# A nanobody against a bacterial nucleotidyl transferase domain

This site on a bacterial polymerase nucleotidyl transferase domain-containing protein mixes leucine, isoleucine and tyrosine side chains with polar loops and exposed backbone. A binder has to cover the nonpolar surface closely while offering hydrogen bonds to the polar groups from which it displaces water.

Target sequence: MDVKNKNKKWKSHKSYLEQLEHIGIHVQQAFLFGSYASGKNDEWSDIDLAIVSKDFIGNRFEDRNKIRKITLQVNSDISPMPYRPEDFNDSDYFVKGILKTGIRIV

Starting nanobody (VHH): ELQLVESGGGLVQAGGSLTVSCAASGRTISDDVMGWSRQAPGKERELVAVIGIQGRTRYADTVKGRFTISRDNAKNTLYLQMNSLKPEDTAMYYCAAFDVATIKFAYWGQGTQVTVSG

Here is the predicted structure of the unmutated complex.
Amino acid sequence: MDVKNKNKKWKSHKSYLEQLEHIGIHVQQAFLFGSYASGKNDEWSDIDLAIVSKDFIGNRFEDRNKIRKITLQVNSDISPMPYRPEDFNDSDYFVKGILKTGIRIV
Amino acid sequence: ELQLVESGGGLVQAGGSLTVSCAASGRTISDDVMGWSRQAPGKERELVAVIGIQGRTRYADTVKGRFTISRDNAKNTLYLQMNSLKPEDTAMYYCAAFDVATIKFAYWGQGTQVTVSG
């Protein structure tokens, strides 16, 4: 379990987006959704983050695994949801909710 | 680094209006996701308004239609205009800046108290 190695040698010069870029994932869009977007956020809530990139392969399990290490190192409260651009549209009910109420950060 | 200082809080009668301000220093906030949170005594902190990098705004249901978030890039200042205030709006109001590097609201002011009587 690599998550407990909280080495305080901050990678603060490398943002989440820069670190994803280094492993070949160029983030085209990102949205906060869920409790963060609805104003029901408290300090114990996960950060629901939709990440849109043409560099994801389209298998959610494999795409999440590819970015897991970076996600945990940057902020372990992030709950990432990877999407390819063609899957991020209002034909998916869940994505429709993100598009309707989410907060774009990228 | 980035510092946020709220001001403009005070005592206001129910049904009244008040604008609180958040002066930012250390860097510009024009391209940041910014927000206002509030915390009433004995309650959890509630994110009430957010303004995104393209100016899109989002409000908690409890304040929608009554509160307006805005920013003045020339003054590097965030505002929350609060209308039709209710006693339930009584809280410490905090300005916050979202840190895209760590994906969280990471910069907070010390807050300004708003008290609604009536």
């Amino acid at each position: 379990m690599d998550v407990k190695n909280k080495n305080k040698k901050w990678k603060s010069h490398k943002s989440y987006l820069e670190q994803l870029e280094h492993i070949g994932i160029h983030v085209q869009q990102a949205f906060l959704f869920g409790s963060y977007a609805s104003g029901k956020n408290d300090e114990w809530s996960d950060i629901d983050l939709a990440i849109v990139s043409k560099d994801f392969i389209g298998n959610r399990f494999e795409d999440r695994n590819k970015i897991r290490k970076i996600t945990l190192q940057v902020n372990s409260d992030i709950s990432p949801m990877p999407y390819r651009p063609e899957d991020f549209n209002d034909s998916d009910y869940f994505v429709k909710g993100i598009l309707k109420t989410g907060i774009r950060i990228v | 680094e980035l510092q946020l200082v709220e001001s403009g809080g005070g005592l206001v009668q129910a049904g009244g209006s008040l604008t609180v301000s958040c002066a930012a220093s250390g860097r510009t906030i024009s391209d940041d996701v910014m927000g206002w949170s509030r915390q009433a005594p004995g309650k959890e902190r509630e994110l009430v308004a957010v303004i995104g990098i393209q100016g899109r705004t989002r409000y908690a249901d409890t304040v929608k239609g009554r509160f307006t978030i805005s920013r003045d890039n020339a003054k590097n200042t965030l505002y929350l205009q609060m209308n039709s205030l209710k006693p339930e709006d009584t809280a410490m109001y905090y300005c916050a800046a979202f840190d895209v590097a760590t994906i969280k609201f990471a910069y907070w002011g010390q807050g300004t108290q708003v008290t609604v009587s009536g």

Every structure and binding outcome here is computed, and none is measured. Residues are numbered sequentially along each chain, without an antibody numbering scheme. Substitutions are always in the binder, and each trial is compared with the parent sequence, meaning the best design up to that point.

## CDR3 and the adjoining CDR2 surface

Trial 1 makes F98V in CDR3, where the phenylalanine rests against target L32, Y36 and I105. With F98V introduced, the predicted affinity falls. The variant cannot be placed reliably on the target, so its contacts are unknown. Valine is still hydrophobic, but it probably cannot fill the space that the ring occupies.

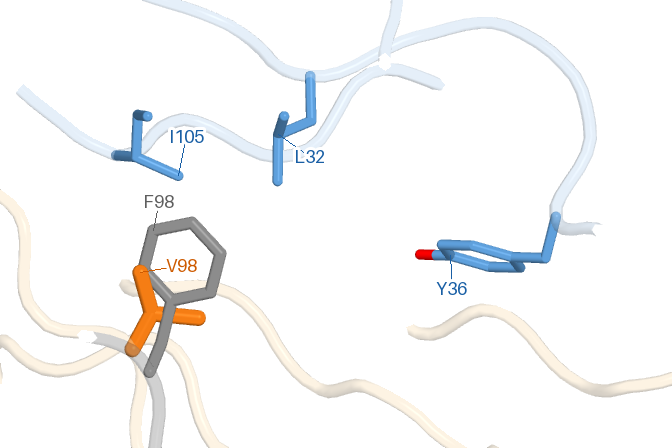
F98V beside target L32, Y36 and I105, with the old side chain in gray, the new one in orange and target residues in blue. Throughout, dashed lines are the polar contacts of just the one model drawn; the description keeps to bonds found in a majority of the models.

Trial 2 is I103Y+K104I, also in CDR3. Binder I103 lies among target Y16, L49 and I78 and hydrogen-bonds through its backbone to target N75, while binder K104 only grazes target Y36 and N75. Versus the parent sequence, the pair is predicted to bind worse. No dependable binding mode emerges. Tyrosine may be too bulky and polar for that nonpolar cluster, although either substitution could be responsible.

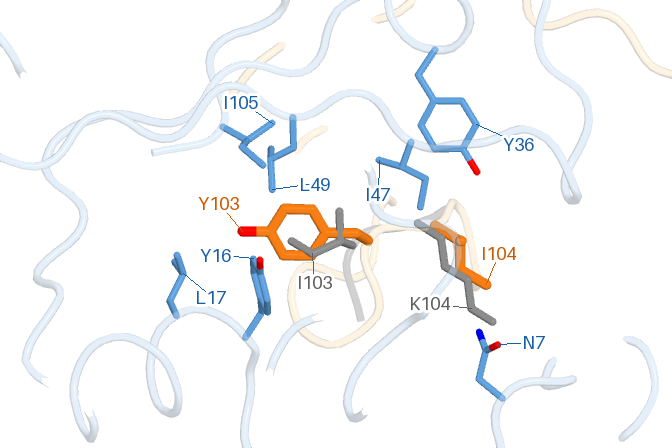
I103Y+K104I, with target residues including Y16, Y36, L49 and I105.

Trial 3 combines R58K+T102G+F105Y. In CDR2, R58 hydrogen-bonds to the backbone of target A37 and T101 and leans on target I103. In CDR3, the backbone of T102 bonds to target N75, and F105 meets target Y36. Modeling suggests that the binder loses affinity with these changes, and its position on the target becomes uncertain. Lysine offers fewer hydrogen-bonding options than arginine, glycine loosens a loop, and tyrosine adds a hydroxyl, but their effects cannot be separated.

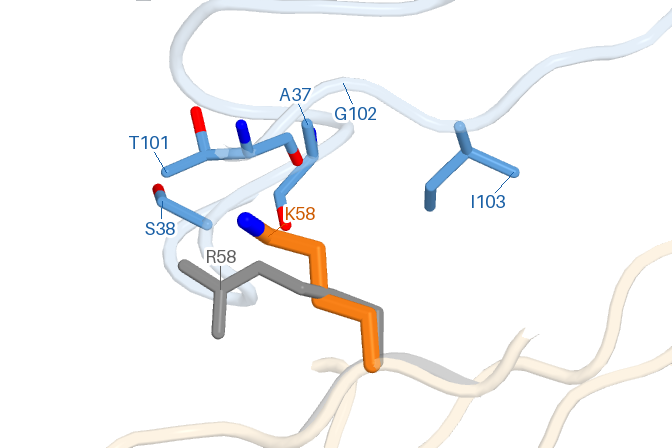
R58K laid onto the earlier design's pose, near target A37, S38, T101, G102 and I103.

Trial 4 tests F98Y+T102L+I103M. It alters the ring against target L32, Y36 and I105, the residue whose backbone bonds to target N75, and the isoleucine among target Y16, L49 and I78. With all three introduced, the computed affinity drops. There is no trustworthy complex to inspect. An added hydroxyl and a longer, more flexible methionine could each disturb the nonpolar fit.

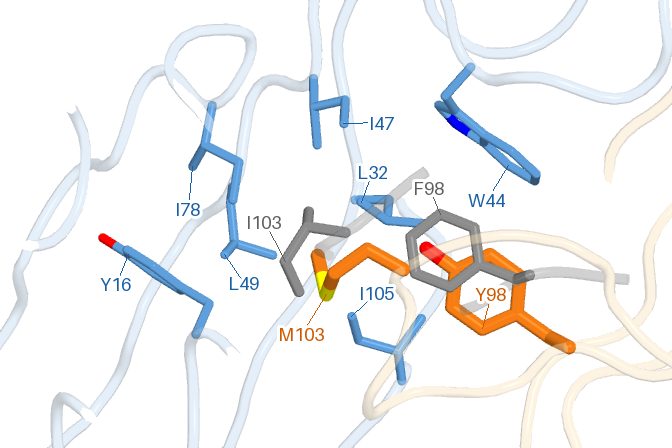
I103M and F98Y, with target residues including Y16, L32, L49, I78 and I105.

Trial 5 makes T57A+T102I+K104E. Binder T57, in CDR2, has no persistent contact with the target, T102 makes its backbone bond to target N75, and K104 skims target Y36 and N75. Versus the parent sequence, this combination is predicted to bind better, and all three substitutions are carried forward.

Binder I102 now lies against target W10, E104 lightly brushes target N7, W10 and N75, and A57 still has no regular partner. Isoleucine keeps threonine's branched shape while replacing its hydroxyl with hydrocarbon, which plausibly suits a tryptophan neighbor. The trial does not isolate that contribution.

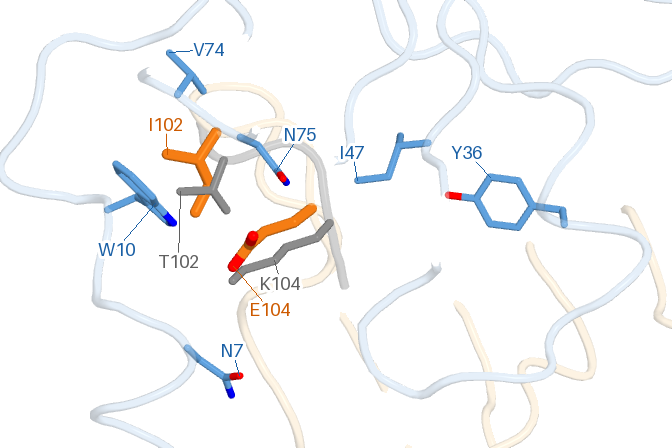
T102I and K104E, with target residues including N7, W10, V74 and N75.

## The nonpolar patch around target L32 and I105

Trial 6 makes F98W. In the updated parent sequence, the phenylalanine contacts target L32 and I105. Modeling suggests that, upon F98W, the binder loses a great deal of affinity, and no convincing arrangement is found. Since both the smaller valine and the larger tryptophan fare worse, this position seems to select for shape as well as hydrophobicity.

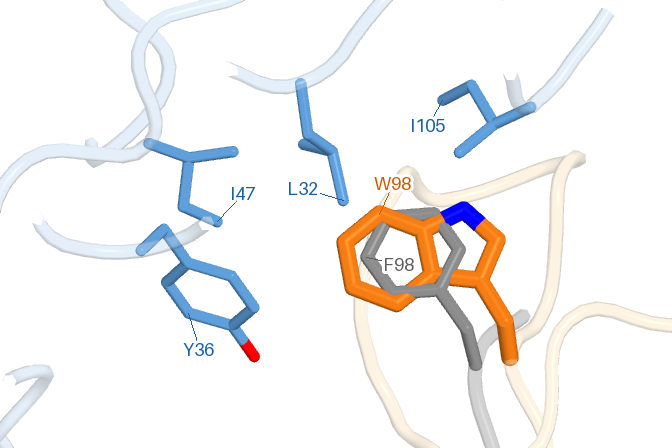
F98W beside target L32, Y36, I47 and I105.

Trial 7 is F98Y+E104L+A106V, all in CDR3. F98 sits against target L32 and I105, E104 has glancing contact with target N7, W10 and N75, and A106 just reaches target N7. With these substitutions introduced, the predicted affinity falls sharply. The modeled placement is too uncertain to give contacts. Both variants containing F98Y have lost ground, which fits a cost for burying its hydroxyl, but both carry other changes.

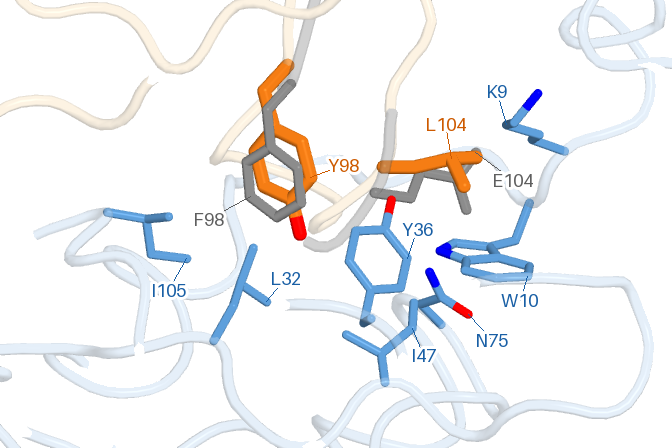
E104L and F98Y, with target residues including W10, L32, N75 and I105.

Trial 8 pairs I53T+I103F. Binder I53, in CDR2, touches target R104 and V106, and binder I103 nestles among target Y16, L49 and I78. Versus the parent sequence, the pair is expected to bind far worse. It has no well-defined docking position. Threonine removes nonpolar surface from CDR2, while a rigid ring may fit poorly in the space shaped around the CDR3 isoleucine, and either could account for the loss.

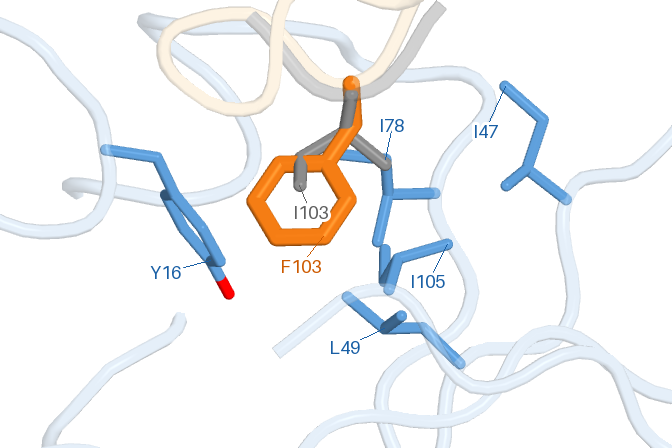
I103F among target Y16, I47, L49, I78 and I105.

Trial 9 makes I53M+F98R, replacing the isoleucine beside target R104 and V106 and the ring on target L32 and I105. Modeling points to a large loss of affinity, with no credible bound structure. Placing a charge against leucine and isoleucine is the likelier cause, since arginine would shed water without an obvious polar partner. The effect of I53M alone remains unknown.

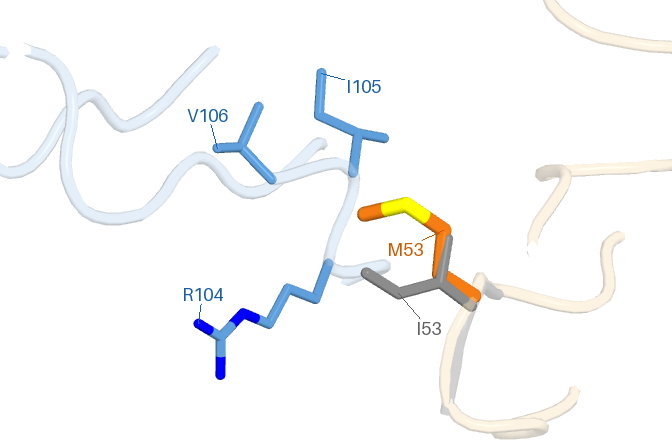
I53M laid onto the earlier design's pose, near target R104, I105 and V106.

## CDR1 and the CDR3 contact with target Y16

Trial 10 makes M34V in CDR1, at a residue with no sustained target contact. With M34V introduced, the predicted affinity rises, and the substitution joins the parent sequence.

The valine makes no regular contact either. Elsewhere, binder R58 gains a hydrogen bond to the backbone of target G102 and loses its bond to target T101, and binder R56 loses its bond to the backbone of target K100. Position 34 may act through the nanobody's internal packing, adjusting how the loops are presented, but the contacts do not clearly explain the gain.

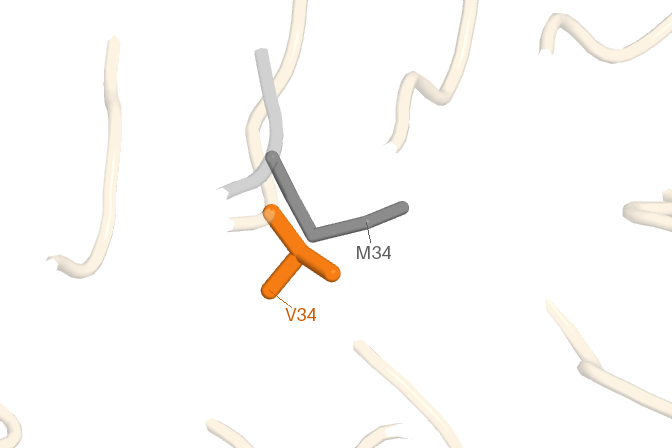
M34V, with no target residue close enough to be drawn.

Trial 11 is V33I+A101G. In CDR1, V33 touches target I105. In CDR3, A101 rests on target S15 and shares a backbone-to-backbone hydrogen bond with target Y16. Versus the parent sequence, the pair is predicted to bind far better, and both substitutions are kept.

Binder I33 still meets target I105, while G101 retains the bond to target Y16 and gives up the contact with target S15. Binder L47, in the framework, gains a backbone-to-backbone bond with target S38, and binder R58 bonds again to the backbone of target A37 and T101. A close approach of like charges, binder E44 and target D42, disappears. So do the backbone bond between binder I53 and target R104 and the packing of binder R58 against target T101. These scattered changes suggest that the binder seats itself differently, though this trial alone cannot assign the credit.

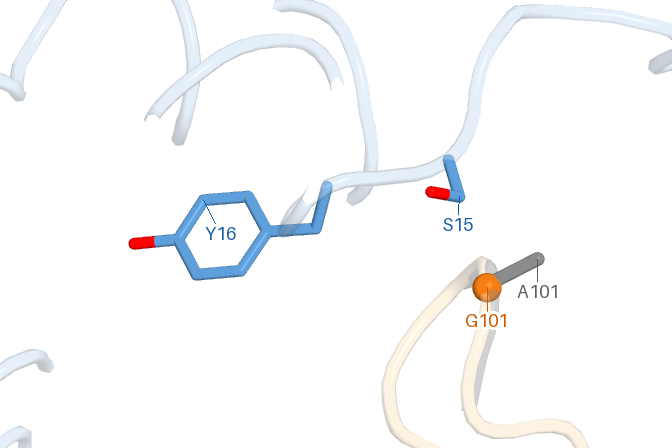
A101G beside target S15 and Y16.

## CDR2 against the target backbone

Trial 12 makes R58S, replacing the arginine that bonds to the backbone of target A37 and T101 and lies along target I103. Modeling suggests that, upon R58S, the binder loses much of its affinity. Serine scarcely reaches target I103, the arginine's hydrogen bonds are gone, and binder L47 loses its bond to target S38. The side chain is probably too short to bridge the gap.

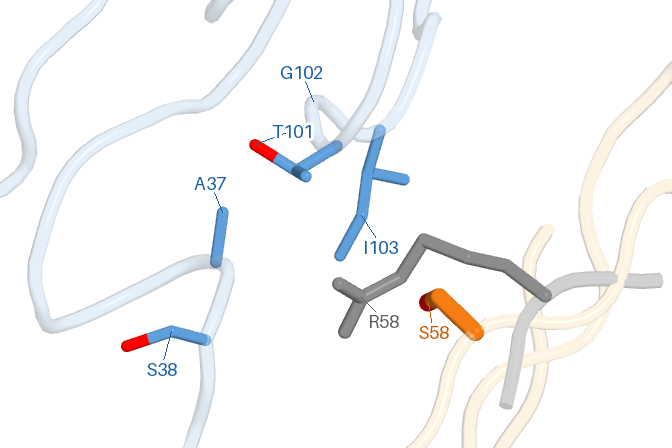
R58S near target A37, S38, T101, G102 and I103.

Trial 13 makes R58Y, replacing the same arginine and its contacts with target A37, T101 and I103. With R58Y introduced, the predicted affinity holds about steady, and the parent sequence keeps arginine.

Tyrosine lies against target G102 and I103 and hydrogen-bonds to the backbone of target R104. The binder shifts, so that its L47 trades the backbone bond with target S38 for bonding and packing with target G39, and its E44 again approaches the like-charged target D42. Taken with the serine result, this suggests that position 58 needs reach, packing surface and a hydrogen-bond donor more than a positive charge.

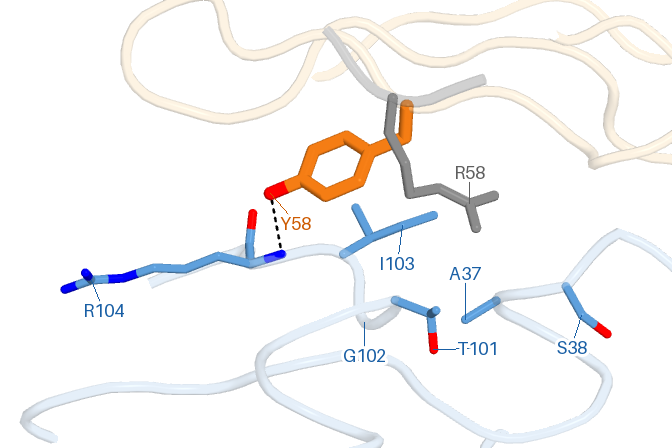
R58Y near target A37, S38, T101, G102, I103 and R104.

## CDR3 between target Y16 and N75

Trial 14 makes G101A, restoring alanine where glycine bonds through its backbone to target Y16. Versus the parent sequence, G101A is predicted to bind about equally well, and glycine stays. Alanine keeps the bond and recovers the contact with target S15, so its methyl group appears to matter little. By inference, V33I supplies most of the gain in trial 11, although its unchanged partner, target I105, does not reveal why.

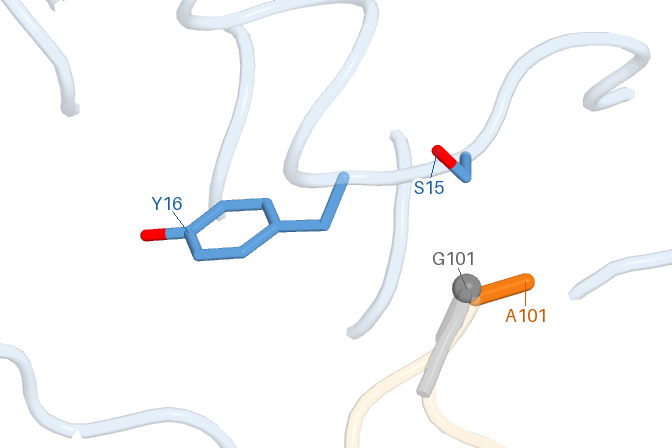
G101A beside target S15 and Y16.

Trial 15 makes I103L, at the binder isoleucine now surrounded by target Y16, L49, I78 and I105. Modeling suggests that the binder suffers a steep loss of affinity, and it no longer settles into a reliable position. Leucine has the same atoms but branches farther from the backbone, so the site or the loop probably depends on isoleucine's exact shape. The earlier combinations containing tyrosine, methionine or phenylalanine here are consistent with that reading.

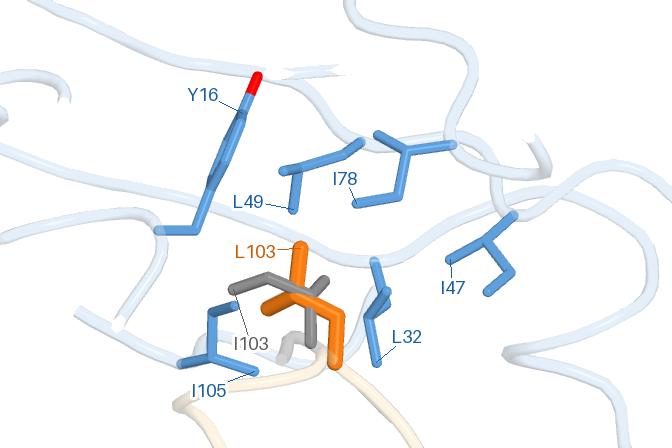
I103L among target Y16, L32, I47, L49, I78 and I105.

Trial 16 makes E104N. In this parent sequence, the glutamate hydrogen-bonds to target N75 and sits near the negatively charged target D77. With E104N introduced, the computed affinity falls steeply, and the complex is too uncertain to interpret. Any relief of charge repulsion appears to be outweighed, perhaps because the shorter asparagine cannot keep the hydrogen bond. The known contacts do not fully explain so large an effect.

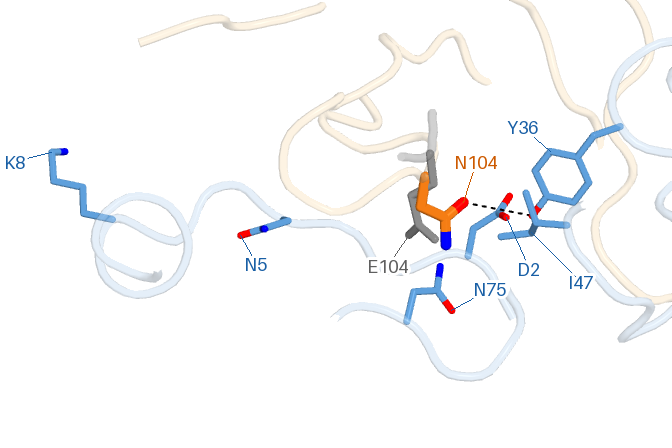
E104N, with target residues including N5, K8, Y36 and N75.

Trial 17 combines I33V+V50W+I102M. Binder I33 touches target I105, V50 in CDR2 touches target I103, and I102 now rests on target V74 while its backbone bonds to target N75. Versus the parent sequence, the combination is predicted to bind far worse, with no clear bound geometry. Tryptophan may crowd the CDR2 surface, and the other substitutions remove isoleucines acquired in earlier gains, but their individual effects are unresolved.

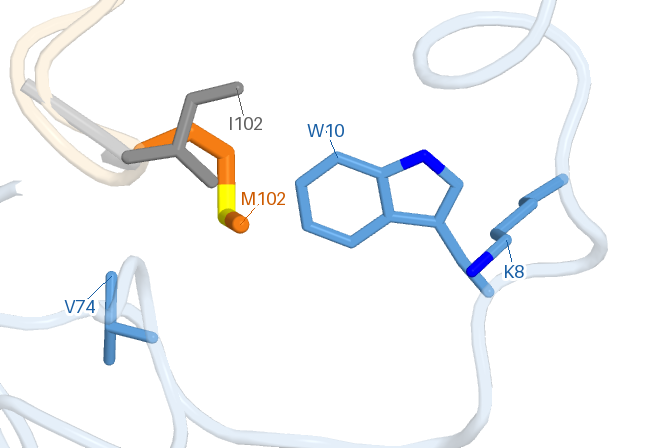
I102M near target K8, W10 and V74.

## The interface as a whole

The best design comes from trial 11 and carries V33I+M34V+T57A+A101G+T102I+K104E. It is predicted to bind far better than the starting nanobody, with moderate confidence in the modeled interface.

Final sequence: ELQLVESGGGLVQAGGSLTVSCAASGRTISDDIVGWSRQAPGKERELVAVIGIQGRARYADTVKGRFTISRDNAKNTLYLQMNSLKPEDTAMYYCAAFDVGIIEFAYWGQGTQVTVSG

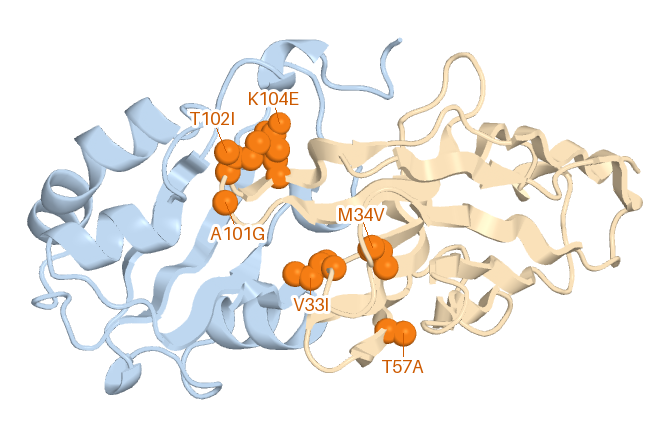
The final complex, with the target in pale blue, the binder in pale orange and side chains that differ from the start as orange spheres.

The predictions favor a closely fitted hydrophobic center in CDR3, with binder F98 against target L32 and I105 and binder I103 among target Y16, L49, I78 and I105. Branched nonpolar binder residues surround it: I33 on target I105, V50 on target I103, I53 along target R104 to V106, and I102 on target V74. Of these, I33 has the best support, as the others are changed only in combinations. Away from the contact surface, valine is favored over methionine at binder position 34.

Around that center, the favored design relies heavily on backbone hydrogen bonds. Binder position 58 suits a long side chain that can both pack and bond to the target backbone, either arginine or tyrosine. Binder position 101 accepts glycine or alanine, and position 104 prefers glutamate to asparagine beside target N75. Binder F105 on target Y36, and framework R45 and L47 bonding to target N41 and S38, complete the modeled interface, though none is tested alone.

The predictions argue against shrinking or enlarging binder F98, replacing binder I103 even with leucine, putting a side chain as short as serine at position 58, or swapping E104 for asparagine merely because a like charge lies nearby.